The target is a carrier domain-containing protein from Idiomarinaceae, or possibly one domain of it. Its binding site is a largely nonpolar helical surface bordered by loops and charged residues.

Target sequence: MTIREHQLEQMIRDVMDEVAAETGRETLNQIDSQTLLAESGLDSLGLAIVMARLETRLGFDPFARTSDAQFPRTFSELVALYRRQL

Starting minibinder: SLEEEVEDFKEFLKNVLKLLYEEMGGPPEKGELVERLVAEIDASDFETLEEVEEAIHRAAKELLPEYDADKPNPKSQRLFLRAVRKELARRAQ

Predicted complex (target, then binder):
């Protein structure tokens, strides 16, 4: 995978929008680095779908190398989770 | 159609619930519970995707009491993620 860091952030935003639309949720709120994922409009199911889809697009499981990685609570933490594997 | 989308989503989430039980290690004391929860969802006539989601959130909370649809915690969310990932992978075959 040759994705750049700023392209990663945009891909994650795009996937979040896709999942929100597919599940009938309103997730068009402005998401910044400090936005809590629980307040983005995605619930636990939506977030799980987002991360599963990101794994498919990026070709890796961000938890594969460390079982102790904490589940992300904010958008910046979500981005960082995947960035560590680039 | 909407009816087909709702029914497909219902099937998706029933399978996710079964996989969640497996990700929990298949605790014997919860085997009948997960069977009942799946059967209740299967027997339900849902009209919207939101209704199906609400049903799965209630079922997941019964199966895994620390589960919270709105306030994810690291342990329960990782189990849920693994279940969702497995069902999506199964459908892609």
């Amino acid at each position: 995978m040759t994705i750049r860091e700023h392209q990663l952030e945009q891909m994650i935003r795009d996937v979040m929008d896709e999942v929100a639309a597919e599940t009938g949720r309103e997730t068009l709120n402005q998401i910044d680095s400090q936005t809590l994922l629980a307040e983005s409009g995605l619930d636990s199911l939506g977030l799980a779908i987002v991360m599963a889809r990101l794994e498919t697009r990026l070709g890796f499981d961000p938890f594969a190398r460390t079982s102790d990685a904490q589940f992300p609570r904010t958008f910046s933490e979500l981005v960082a989770l995947y960035r560590r594997q680039l | 159609s909407l009816e087909e989308e709702v029914e497909d989503f219902k099937e998706f989430l029933k399978n996710v619930l079964k996989l969640l039980y497996e990700e929990m290690g298949g605790p014997p004391e919860k085997g009948e519970l997960v069977e009942r929860l799946v059967a209740e969802i299967d027997a339900s006539d849902f009209e919207t995707l939101e209704e199906v989601e609400e049903a799965i959130h209630r079922a997941a909370k019964e199966l895994l009491p620390e589960y919270d649809a709105d306030k994810p915690n690291p342990k329960s969310q990782r189990l849920f993620l693994r279940a969702v990932r497995k069902e999506l992978a199964r459908r892609a075959q």

All structures and outcomes here are computed predictions, untested by experiment. Each variant is built on and compared with the reference, the best design up to that point. Changed positions belong to the binder, and target residues are marked as such.

## Variant 1

The changes are D to L at position 68 and V to A at position 84. Loop residue D68 makes a backbone hydrogen bond to target S44, and V84 in helix 4 rests against target A48 and I49. With this pair, predicted binding ends up worse. No reliable pose emerges. Alanine may leave a gap, but neither change is isolated.

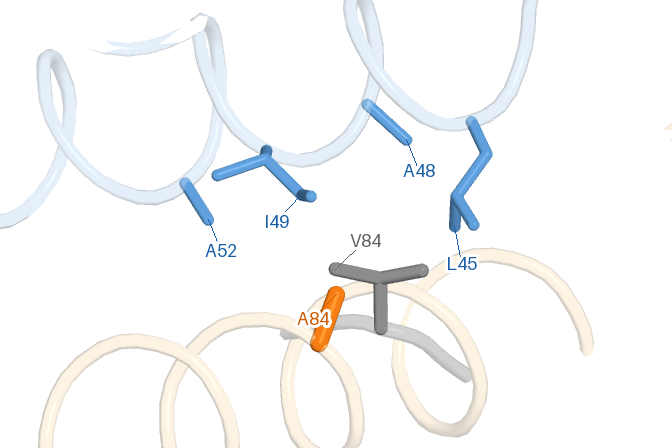
V to A at position 84 near target L45, A48, I49 and A52, with the old side chain gray, the new one orange and target residues blue. Dashes in these pictures mark polar contacts in a single prediction; the text goes by what most predictions agree on, which may be fewer bonds.

## Variant 2

P to D at position 72 replaces a loop residue that only grazes target A38 and S44. In a word, the prediction is worse. The binder's placement becomes uncertain, perhaps because proline's rigidity helps shape the loop.

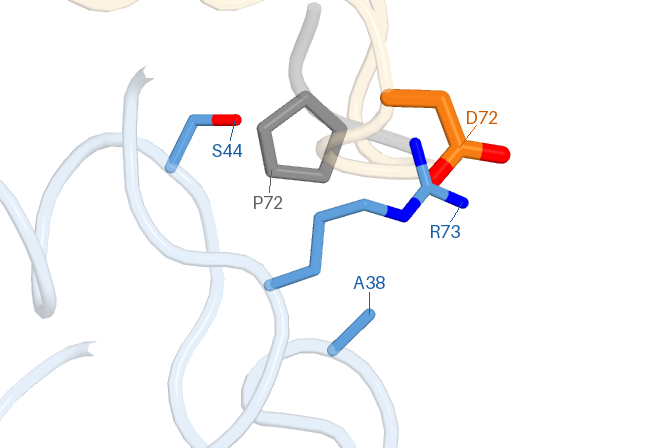
P to D at position 72, overlaid on the reference pose, with target A38, S44 and R73.

## Variant 3

F to I at position 80 accompanies V to M at position 84, both in helix 4. F80 touches target S44 and L45, and V84 target A48 and I49. The computed result is impaired binding. No dependable pose is found. Either side chain could fit poorly despite remaining nonpolar.

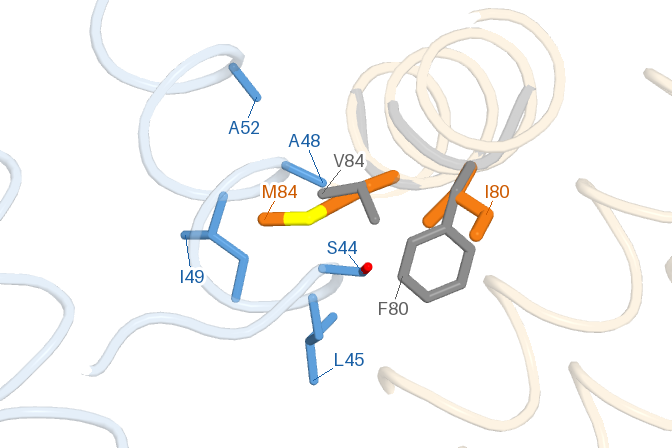
F to I at position 80 and V to M at position 84, overlaid on the reference pose, with target S44, L45, A48, I49 and A52.

## Variant 4

A to K at position 69 comes with Q to H at position 77. Both the loop backbone at A69 and Q77 in helix 4 hydrogen-bond to target S44, and Q77 also touches target F71. Carrying these changes, the binder is predicted to bind less well than the reference. Its pose is unresolved, though either change might disturb the bonding around target S44.

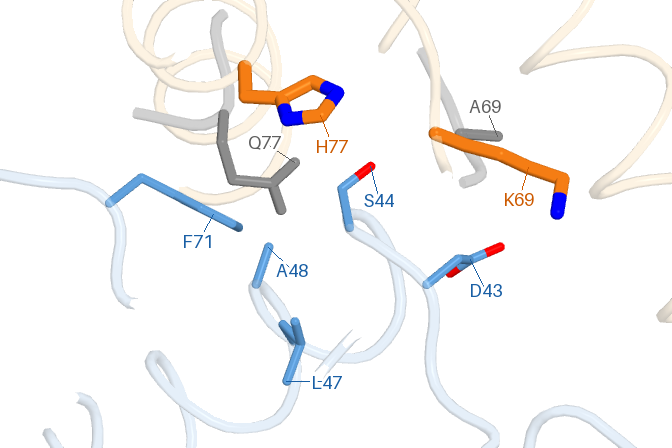
A to K at position 69 and Q to H at position 77, with target D43, S44, L47, A48 and F71.

## Variant 5

E to R at position 53 reverses a charge in helix 3. E53 forms a salt bridge with target R25 and touches target L45, but lies near the like-charged target D43. With arginine, modelled binding ends up far better, and this variant becomes the reference.

Binder R53 forms a salt bridge with target D43, hydrogen-bonds to the backbone of target T23 and G24, and lies against target R25 despite their shared charge. Binder F9, F12 and L49 gain contacts with target T23, I49 and G24, respectively. Turning repulsion from the aspartate into attraction probably outweighs losing the old salt bridge.

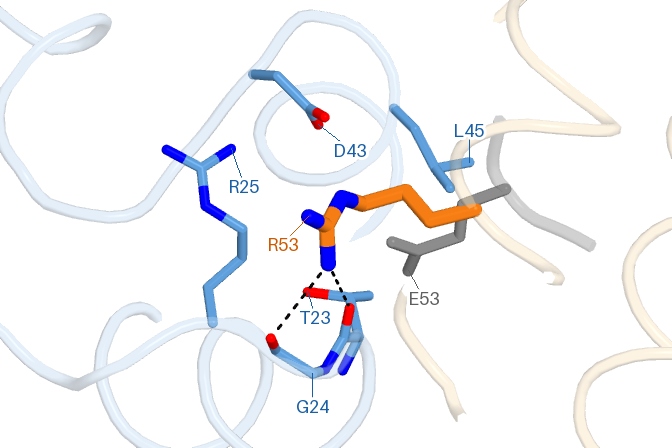
E to R at position 53, with target T23, G24, R25, D43 and L45.

## Variant 6

K to H at position 71 alters a loop residue that just brushes target S44. The prediction, in short, is neutral, and the reference stays. Histidine is equally peripheral, which likely explains the tolerance.

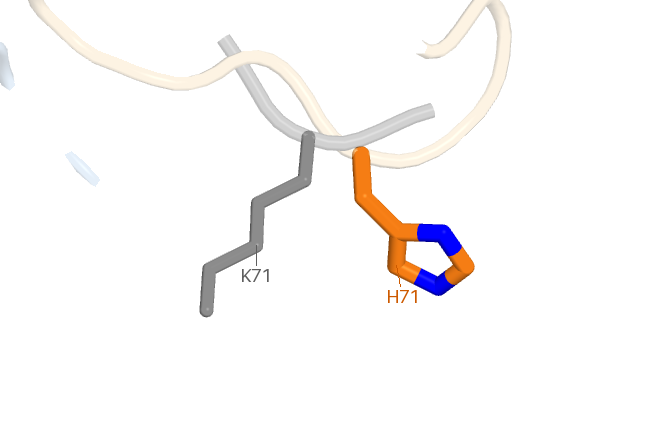
K to H at position 71, with no target residue near enough to draw.

## Variant 7

D to N at position 68 is paired with V to W at position 84. The D68 backbone bonds to target S44, while V84 meets target A48 and I49. The calculation gives severely impaired binding. No credible pose remains. Tryptophan may be too bulky against the target helix, although the loop change could contribute.

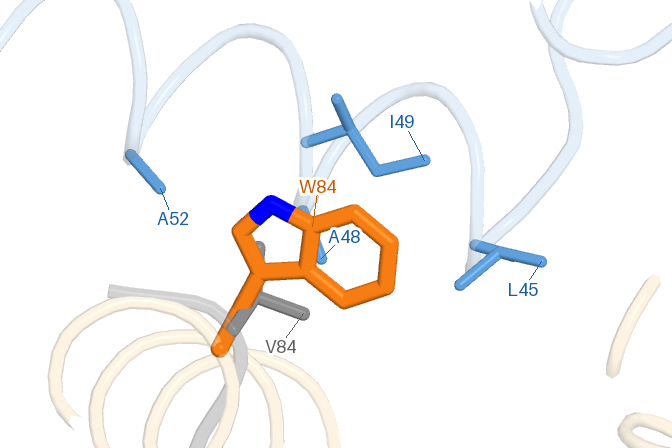
V to W at position 84, with target L45, A48, I49 and A52.

## Variant 8

The changes are L to K at position 49 and Q to M at position 77. L49 in helix 3 touches target G24, while Q77 bonds to the backbone of target S44 and contacts target F71. Relative to the reference, predicted binding is essentially unchanged, and neither change is kept.

K49 lies along target E22 to G24, bonding to the E22 backbone, and M77 contacts target S44, A48 and F71. These contacts may offset the lost glutamine bond and the loss of binder R53's bond to target G24 and binder L88's contact with target A52.

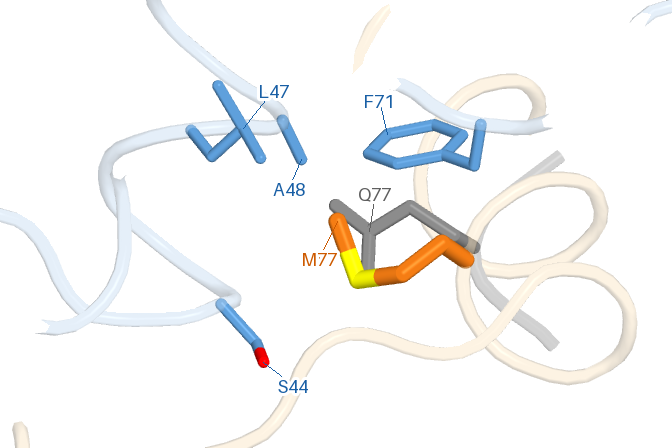
Q to M at position 77, with target S44, L47, A48 and F71.

## Variant 9

Q to N at position 77 shortens the amide side chain that reaches target S44 and F71. Here the binder is expected to bind worse. N77 retains only the contact with target F71, suggesting that it is too short to span both residues.

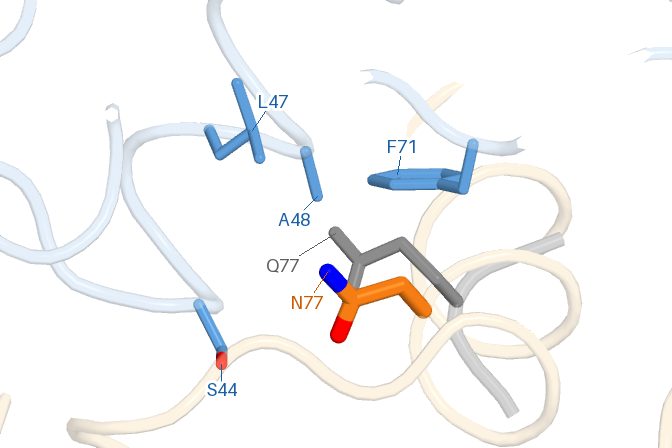
Q to N at position 77, with target S44, L47, A48 and F71.

## Variant 10

F to G at position 9 removes a helix 1 ring lying against target T23 and L45. In a word, modelled binding is worse. Glycine makes no lasting contact, and binder F12, L13 and R53 lose interactions with target I49, L45 and G24, respectively. The ring probably supports nearby packing, and glycine may also loosen the helix.

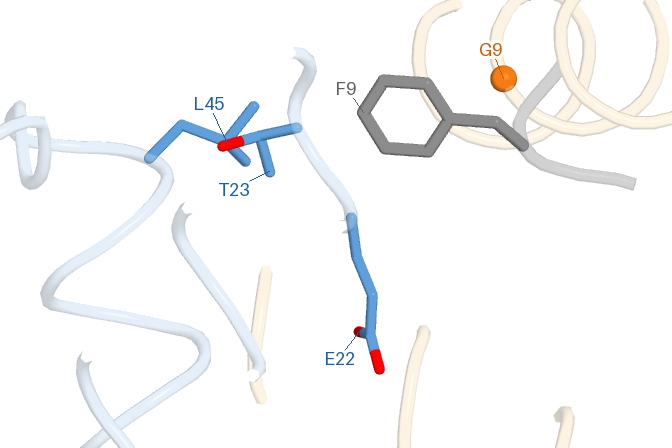
F to G at position 9, with target E22, T23 and L45.

## Variant 11

F to I at position 12 joins L to N at position 49. F12 in helix 1 touches target I49, and binder L49 touches target G24. The computed outcome is weaker binding. I12 has no consistent contact, N49 bonds to the backbone of target E22, and binder R53 and L88 lose interactions with target G24 and A52. Reduced nonpolar packing is a plausible cause, but either change could be responsible.

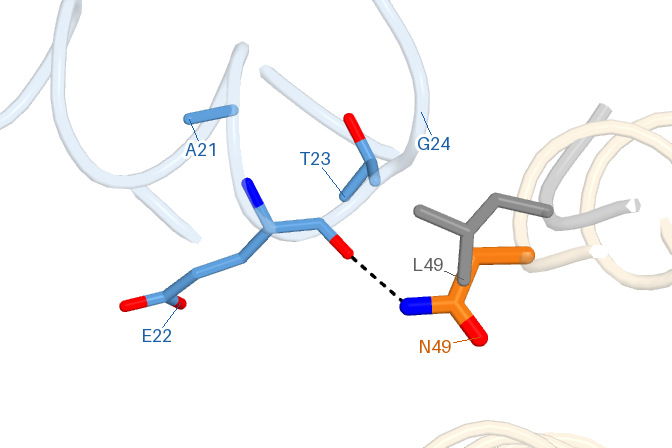
L to N at position 49, with target A21, E22, T23 and G24.

## Variant 12

Y to Q at position 67 replaces a loop ring resting on target S44. With this change, the binder falls below the reference in predicted binding. Q67 makes no stable contact, binder D68 and A69 lose backbone bonds to target S44, and binder R53 loses its bond to target G24. Tyrosine may hold the loop in position for bonding.

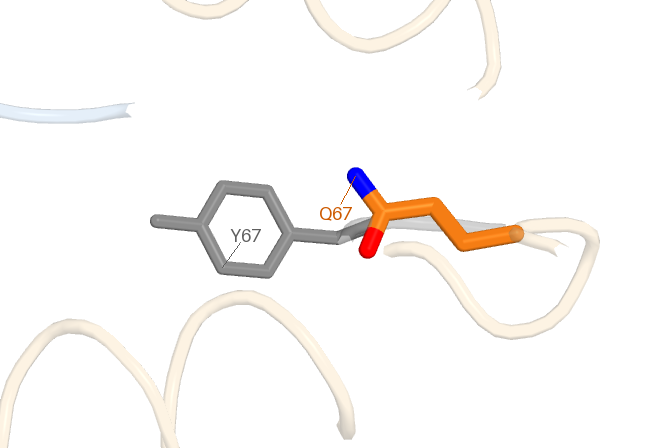
Y to Q at position 67, with the reference binder overlaid on the new pose and no target residue near enough to draw.

## Variant 13

F to L at position 80 substitutes a smaller nonpolar side chain for the ring touching target S44 and L45. Predicted binding ends up better, and this variant becomes the reference. L80 contacts target S44 and A48, and may fit the target helix more easily than the rigid ring.

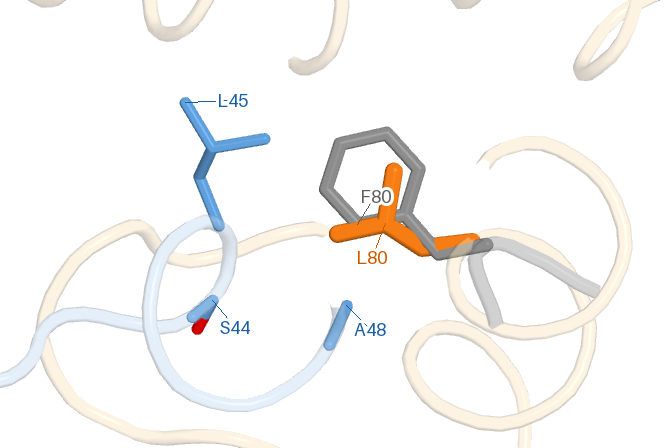
F to L at position 80, with target S44, L45 and A48.

## Variant 14

Q to M at position 77 now appears alone, replacing the residue that bonds to target S44 and touches target F71. In brief, the prediction is neutral, so glutamine stays. M77 contacts target S44, L47, A48 and F71, while binder P72 loses contact with target S44. Broader packing apparently compensates for the missing hydrogen bond.

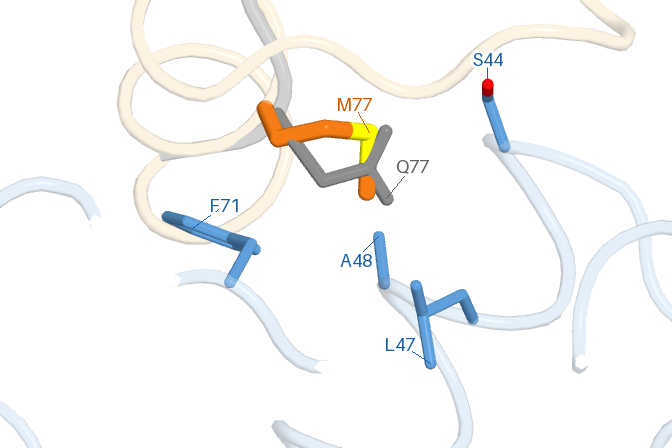
Q to M at position 77, with target S44, L47, A48 and F71.

## Variant 15

F to R at position 9 puts a charge in place of the ring against target T23. The model reports impaired binding. R9 instead touches target E22 and bonds to its backbone, while binder R53 gains packing against target T23 but loses its bond to target G24. As with glycine, the ring's packing seems hard to replace.

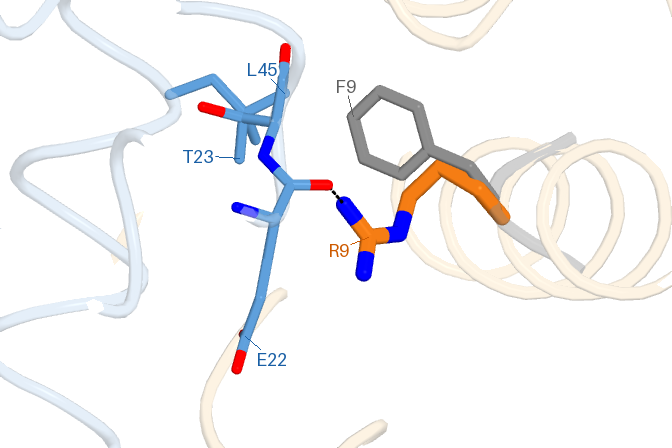
F to R at position 9, with target E22, T23 and L45.

## Variant 16

H to N at position 57 alters a helix 3 residue that touches and hydrogen-bonds to target D43. Carrying asparagine, the binder is predicted to bind about as well as the reference, which is retained. N57 preserves the bond, probably the main requirement here, and binder L80 gains contact with target L45.

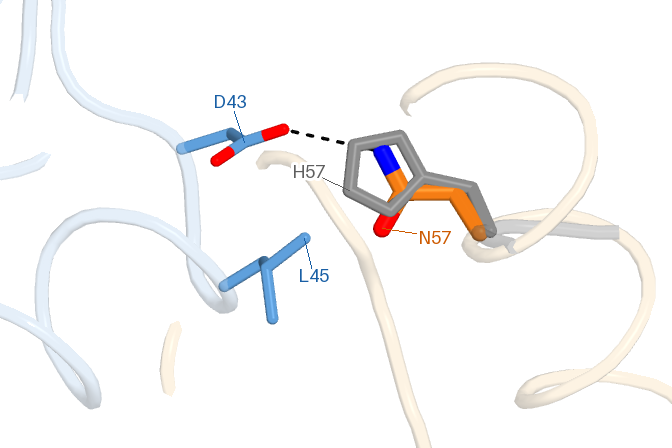
H to N at position 57, with target D43 and L45.

## Variant 17

L to A at position 81 comes with L to E at position 88, both in helix 4. L81 contacts target A48, M51, A52 and F63, and L88 touches target A52. With this pair, predicted binding ends up far better, and both changes are kept.

A81 still meets target A48, M51 and A52, and E88 forms a salt bridge with target R53. Binder L49, P72 and P74 gain contacts with target T23, F71 and F63, respectively, while binder F12, R53 and P72 lose those with target I49, G24 and S44. Alanine may let the helix settle differently while glutamate adds attraction, but their contributions cannot be separated.

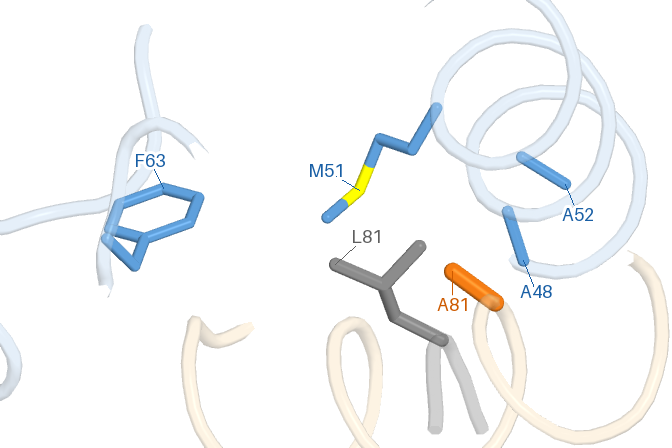
L to A at position 81, with target A48, M51, A52 and F63.

## Final design

Variant 17 is the best overall, with far better predicted binding than the start. It carries E to R at position 53, F to L at position 80, L to A at position 81 and L to E at position 88.

Final sequence: SLEEEVEDFKEFLKNVLKLLYEEMGGPPEKGELVERLVAEIDASDFETLEEVREAIHRAAKELLPEYDADKPNPKSQRLLARAVRKEEARRAQ

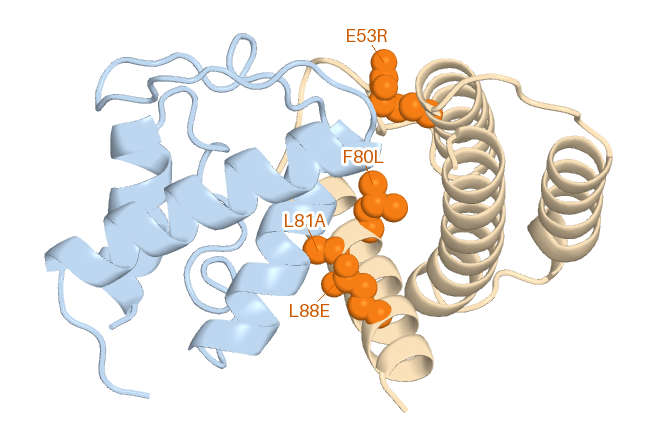
The final complex, with the target pale blue, the binder pale orange and side chains that differ from the start as orange spheres.

## What the target asks of a binder

The predictions favor compact nonpolar side chains at binder positions 80, 81 and 84, facing the target helix from L45 to A52. Around them they favor complementary charges: binder R53 against target D43, E88 against target R53, R85 against target E55, and R78 and R82 against target D61. Binder A81 and E88 are supported only as a pair.

The predictions also favor keeping binder F9, a hydrogen-bonding group at position 57, and Y67 and P72 in the loop whose backbone engages target S44. Position 77 appears to need reach, which glutamine or methionine supplies. They disfavor an acid at position 53, shortening position 77, and removing the rings at positions 9, 67 and 72. Valine is the safest choice at position 84, although its replacements are only seen alongside other changes.